Student: The target is the protein component of ribonuclease P from Actinomycetes: MLTRAHRLVNPLDFRRVVRRGDRYSGKYVTVHVLAREGQGGESSSVASIPQARAGFVVSKAVGGAVIRNRVKRRLRALVSTTNLEPGVDIVIRAAPSCSGASFGQLEAELRRLLHKATTS

The starting binder is a 76-residue minibinder: GLSIKELFREALDDASDEDIDMEEFAEILAELFEENPDIDVFLKKAWKYIEKKIDNPDEREDVFYEVMEAADELLQ

Folding the sequences together gives this model.
């Protein structure tokens, strides 16, 4: 089942995804993916959390805050139109090269990396 | 290498457009880090301070990530 991503806002979940998630790197972005506990099989206390959640990070090496905010908005727009597997948390980190990428380049790379994450 | 305050100060460099005293910010983060040996407790308190000082939610996330990376570097 494909769902729209919710914003990942809990800082401890953010850290958990970055540290413990599977990492998939491209030229412009790195994607961290972690399946939430309680997903997969038996019911659990958290089994009713269906939507994917996404957080976005832009490294300071990309540039100043104005540049980084622009990059983050582009990535958020791309993810908001991407169908994601339910029950996963995703953090997308922009590499320094991301500011020079076209929208189409970012879209193609994000689709490729997210596909790798779902095919295990 | 760098002191705890200096590492957080570098992490905060250009992290937000908001008019924030980054030297004071770094000093508070350094104090929080020294007072909280459990890094998850530190990060919870750091996040609350970030929420207090930064209004833009997108900038909060960027600042938090840099603080988290700096804290992880200090623990290595």
């Amino acid at each position: 089942m494909l769902t729209r991503a919710h914003r990942l806002v809990n800082p401890l979940d953010f850290r958990r995804v970055v540290r413990r998630g599977d990492r998939y790197s491209g030229k412009y972005v790195t994607v961290h993916v972690l399946a939430r506990e309680g997903q997969g099989g038996e019911s659990s206390s958290v089994a009713s959390i269906p939507q994917a959640r996404a957080g976005f990070v832009v490294s300071k090496a990309v540039g100043g805050a104005v540049i980084r905010n622009r990059v983050k908005r582009r990535l958020r727009a791309l993810v908001s139109t991407t169908n994601l597997e339910p029950g996963v948390d995703i953090v997308i980190r922009a590499a320094p090269s991301c500011s020079g990428a076209s929208f189409g380049q970012l879209e193609a790379e994000l689709r490729r990396l997210l596909h790798k994450a779902t095919t295990s | 290498g760098l002191s705890i305050k200096e590492l957080f100060r570098e992490a905060l460099d250009d992290a937000s457009d908001e008019d924030i005293d980054m030297e004071e910010f770094a000093e508070i983060l350094a104090e929080l880090f020294e007072e909280n040996p459990d890094i998850d407790v530190f990060l919870k308190k750091a996040w609350k301070y970030i929420e207090k000082k930064i209004d833009n939610p997108d900038e909060r996330e960027d600042v938090f990530y840099e603080v988290m990376e700096a804290a992880d570097e200090l623990l290595q």

Where is the site?

Tutor: It spans target helices, strands and loops, with basic residues such as Arg7, Lys60, Arg68 and Lys72 alongside nonpolar ones such as Pro11, Phe14 and Val18. The starting binder has no reliable placement there. All structures and mutation effects here are computed predictions, not measurements.

Student: What does D14A do, in the binder's first helix?

Tutor: Computed binding goes up, making this the current lead. The binder now settles into place, with a backbone-to-backbone hydrogen bond between Ala14 and the target's Lys60. That bond needs no particular side chain, so alanine may help indirectly, perhaps by favoring the helix.

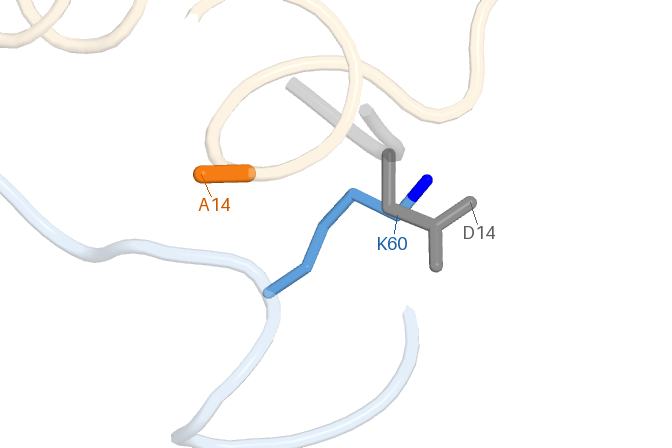
D14A near the target's Lys60, with the old binder laid onto the new pose; old side chains are gray, new ones orange and target residues blue. Each close-up shows one of several predicted models, with close polar atoms joined by dashes; some don't hold up in repeat predictions, and the text doesn't count them.

Student: And D17W, in the following loop?

Tutor: Computed binding goes down, and the pose becomes uncertain. Asp17 forms salt bridges with the target's Lys60 and Arg68 and a hydrogen bond to its Ala65 backbone. A bulky, neutral tryptophan probably cannot replace these.

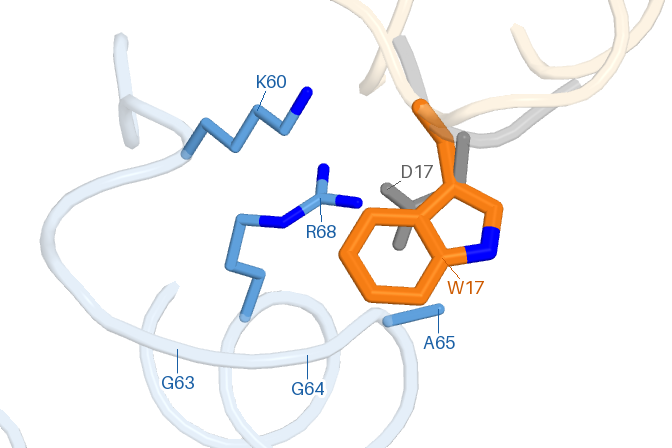
D17W with the target's Lys60, Ala65 and Arg68.

Student: What about P57Q, in helix 4?

Tutor: It lowers computed binding and leaves no dependable pose. Pro57 only grazes the target's Arg7, so contacts don't explain the loss.

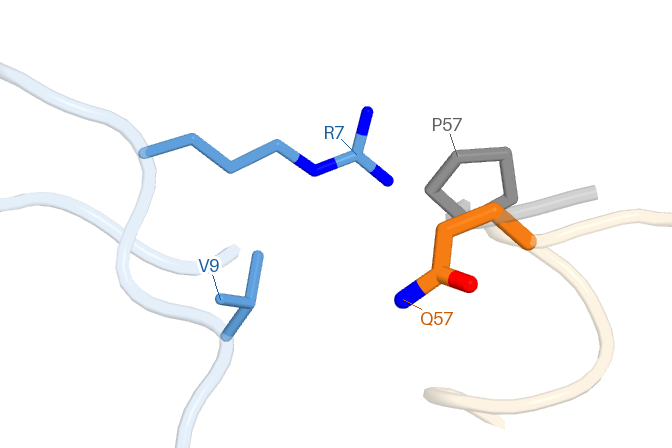
P57Q with the target's Arg7 and Val9.

Student: How does F64L fare, further along that helix?

Tutor: Computed binding rises sharply, and the mutant becomes the current lead. Leu64 rests against the target's Pro11 and Phe14, just as phenylalanine does. With the partners unchanged, the smaller, more flexible side chain may simply fit this nonpolar patch better.

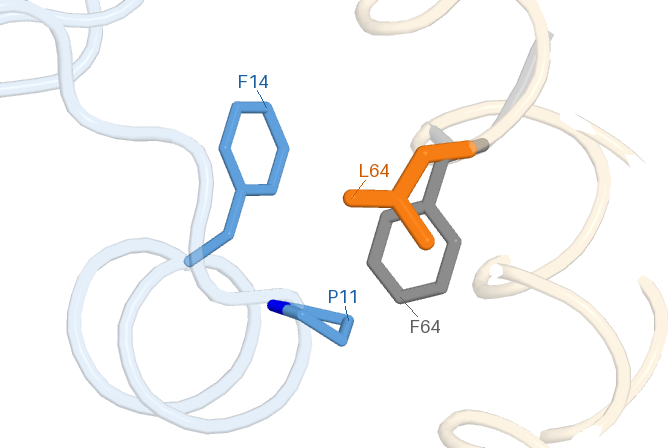
F64L with the target's Pro11 and Phe14.

Student: What happens with D58Q, also in helix 4?

Tutor: Computed binding falls. Gln58 still touches the target's Lys72 and keeps a backbone hydrogen bond to it, but Asp58's salt bridges to the target's Arg7 and Arg76 disappear. The negative charge appears to matter.

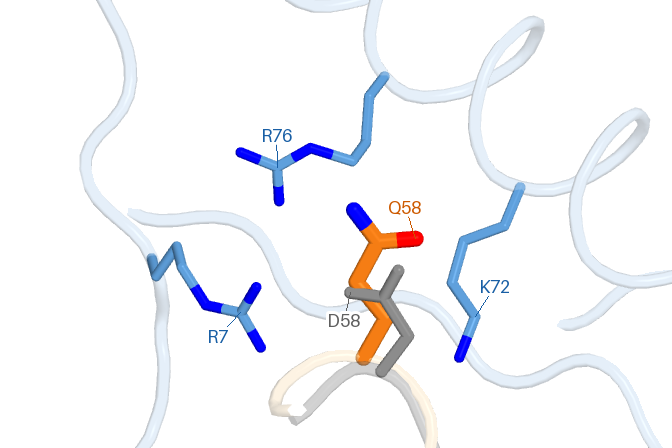
D58Q with the target's Arg7, Lys72 and Arg76.

Student: Back in the loop, what does D17N do?

Tutor: Down goes computed binding. Asn17 touches the target's Ala65 and hydrogen-bonds to Arg68, but loses the salt bridges to Lys60 and Arg68. Since asparagine is nearly aspartate's shape, charge is the likely difference.

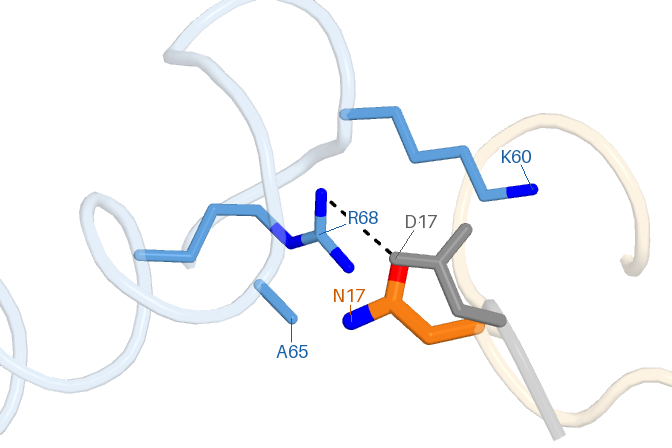
D17N with the target's Lys60, Ala65 and Arg68.

Student: And E66Y, in helix 4?

Tutor: Computed binding goes up, so the current lead takes on Tyr66. Its ring lies against the target's Ser59, which glutamate hardly reaches. Elsewhere, the binder's Leu43 meets the target's Leu12, Glu61 meets its Gly55, and Asp62 pairs with its Arg68, suggesting a snugger fit overall.

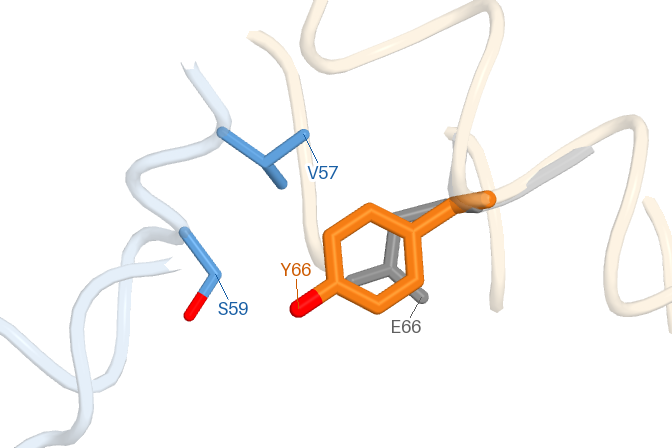
E66Y with the target's Val57 and Ser59.

Student: What about Y66I?

Tutor: Computed binding drops steeply. Ile66 makes no lasting contact with the target, and the new Leu43 contact and Asp62 salt bridge vanish. Being hydrophobic seems insufficient here; tyrosine's reach or flat ring may be what counts.

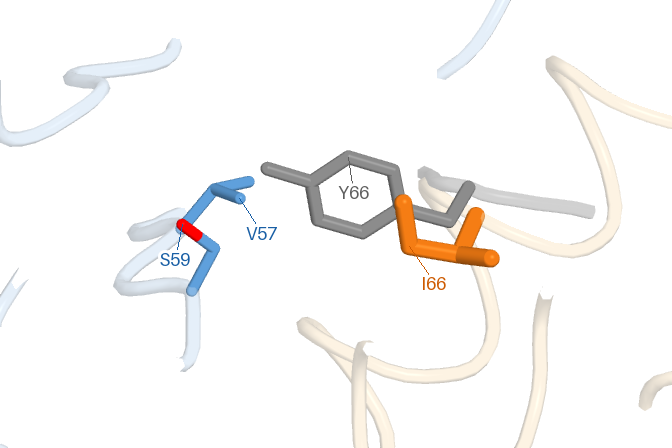
Y66I with the target's Val57 and Ser59.

Student: How does I39A+E59N do, in helices 3 and 4?

Tutor: Computed binding rises, and both mutations join the current lead. Ala39 gives up most of isoleucine's contact with the target's Arg15, while Asn59 hydrogen-bonds to the target's Lys72, which glutamate only skims. The binder's Glu61 gains contact with the target's Phe14 but loses a salt bridge to Lys72, and some packing elsewhere goes too. Neither mutation can be credited alone.

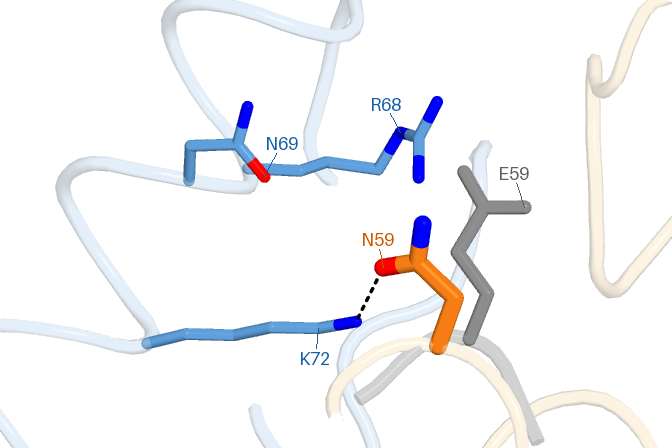
E59N with the target's Arg68, Asn69 and Lys72.

Student: And D17T+N59D?

Tutor: The pair lowers computed binding. Thr17 loses aspartate's hold on the target's Lys60 and Arg68, and Asp59 lacks asparagine's hydrogen bond to the target's Lys72. The result fits the earlier losses at binder position 17, though either mutation could contribute.

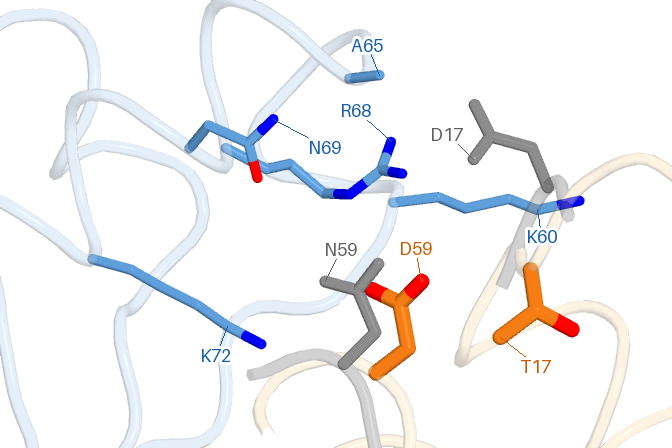
D17T+N59D with the target's Lys60, Arg68 and Lys72.

Student: What does E61K do, in helix 4?

Tutor: Computed binding plunges, and the binder has no convincing placement. Glu61 forms a salt bridge with the target's Arg7, lies against its Phe14 and Gly55, and hydrogen-bonds to its Phe56 backbone. Lysine would probably forfeit both polar links and repel the arginine.

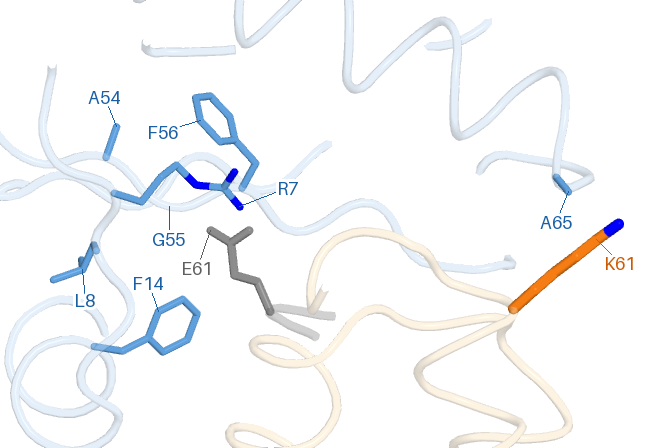
E61K, with the mutant laid onto the earlier pose, near the target's Arg7, Phe14, Gly55 and Phe56.

Student: What about L43A, in helix 3?

Tutor: There is a large fall in computed binding. Leu43 leans on the target's Arg15, whereas Ala43 merely brushes its Pro11 and Leu12. The binder's Trp47, Glu61 and Met68 also lose contact with the target's Val9, Gly55 and Val18, respectively, so leucine may brace a wider area.

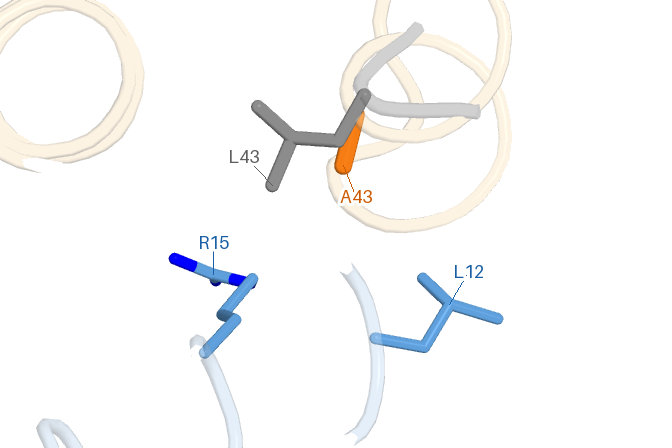
L43A with the target's Leu12 and Arg15.

Student: And D62E+E69Q, both in helix 4?

Tutor: Computed binding goes far down. Glu62 keeps aspartate's hydrogen bond to the target's Val58 backbone and salt bridge to its Lys72, and even adds packing. Gln69 loses glutamate's salt bridge to the target's Arg19 and only grazes its Val18. That lost charge is a plausible cause, but so is the extra length at binder position 62.

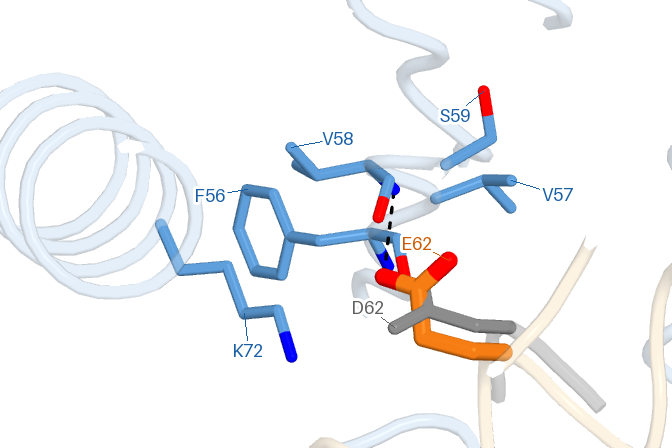
D62E with the target's Val57, Val58 and Lys72.

Student: How about L43Q+E69Q?

Tutor: Computed binding falls heavily, leaving no trustworthy pose. The mutant removes both the leucine against the target's Arg15 and the acid paired with its Arg19. Either could matter, since E69Q never appears alone.

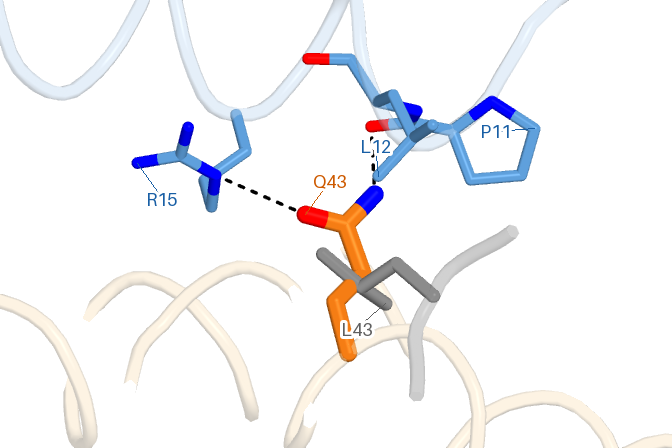
L43Q with the target's Pro11, Leu12 and Arg15.

Student: What happens with D58R?

Tutor: It sends computed binding down. The backbone hydrogen bond to the target's Lys72 survives, but the salt bridges to its Arg7 and Arg76 go, and Arg58 puts positive charge beside Arg76. Together with D58Q, this suggests the position favors an acid.

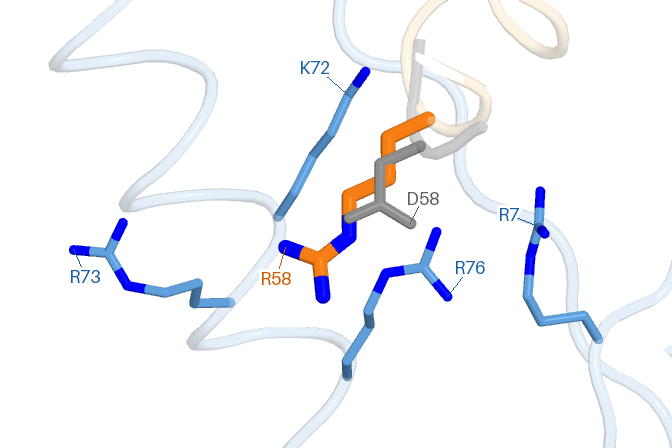
D58R with the target's Arg7, Lys72 and Arg76.

Student: And Y65N, in helix 4?

Tutor: Computed binding drops sharply, and the pose is no longer reliable. Tyr65 nestles among the target's Phe14, Val18, Val57 and Arg93, and hydrogen-bonds to that arginine. Asparagine is probably too short and polar to fill the space.

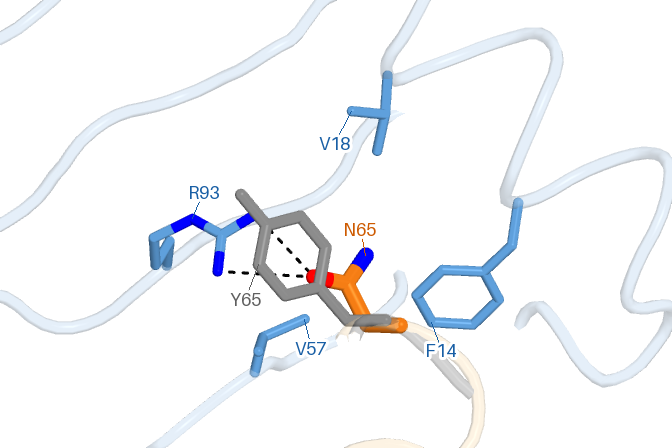
Y65N with the target's Phe14, Val18, Val57 and Arg93.

Student: What about Y65S?

Tutor: Again computed binding goes far down, with no settled pose. Serine offers a hydroxyl, but lacks the ring that covers the nonpolar surface and carries the hydroxyl toward the target's Arg93. Both mutants point to a need for bulk and reach.

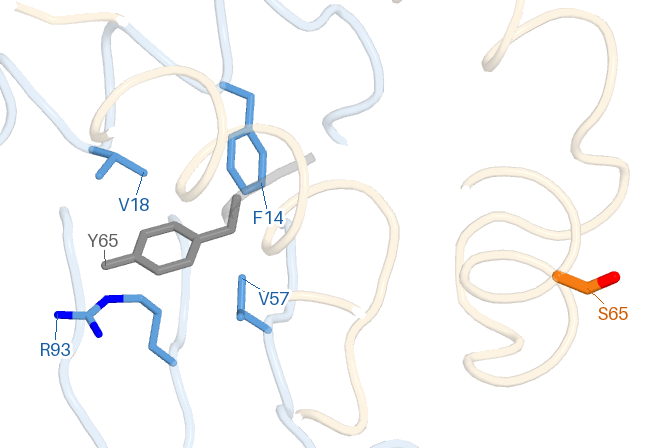
Y65S, with the mutant laid onto the earlier pose, near the target's Phe14, Val18, Val57 and Arg93.

Student: And N59R?

Tutor: Computed binding holds about level, and the current lead keeps Asn59. Arg59 trades the hydrogen bond with the target's Lys72 for one with its Asn69, and rests on its Arg68. It sits near two positive charges, but the binder's Glu61 regains its salt bridge to Lys72, so gains and losses may cancel.

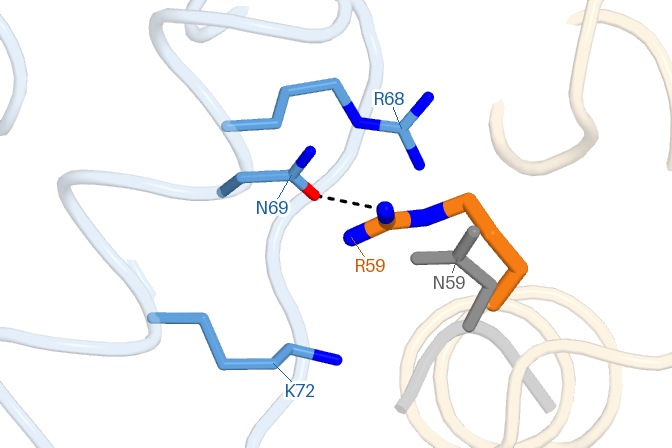
N59R with the target's Arg68, Asn69 and Lys72.

Student: Which design comes out best?

Tutor: The one carrying D14A+I39A+E59N+F64L+E66Y, with a confidently predicted interface and computed binding far above the start: GLSIKELFREALDAASDEDIDMEEFAEILAELFEENPDADVFLKKAWKYIEKKIDNPDNREDVLYYVMEAADELLQ

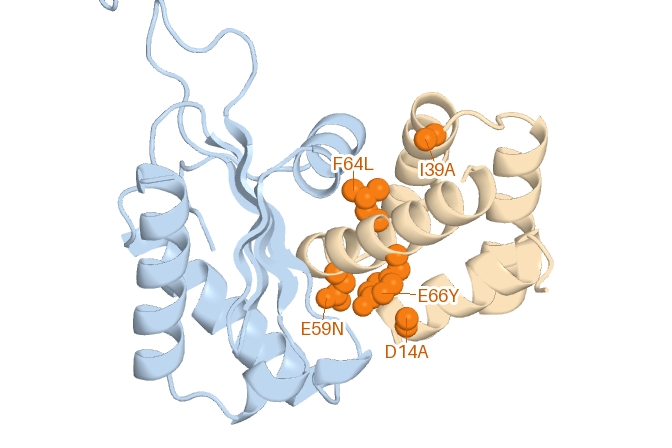
The final complex, with the target pale blue, the binder pale orange and side chains that differ from the start as orange spheres.

Student: So what does this target want from a binder?

Tutor: The predictions favor a nonpolar center ringed by acids, mostly on helix 4. At the center, they favor Leu64 against the target's Pro11 and Phe14, Tyr65 reaching its Val18 and Arg93, and Leu43 against its Arg15. Nearby, they favor Tyr66 over the target's Ser59, Ala14 beside its Lys60, and keeping Pro57.

Among the acids, the evidence is clearest for Asp17 facing the target's Arg68, Asp58 facing its Arg7 and Arg76, and Glu61 facing its Arg7. The binder's Asp62, Glu69 and Asp72 also form salt bridges, but their separate contributions are unknown. Acid is not favored everywhere, since binder position 59 does about equally well with asparagine or arginine.

The predictions argue against removing the negative charge at binder positions 17 and 58, reversing it at 61, shrinking Leu43 or Tyr65, or exchanging Tyr66 for isoleucine.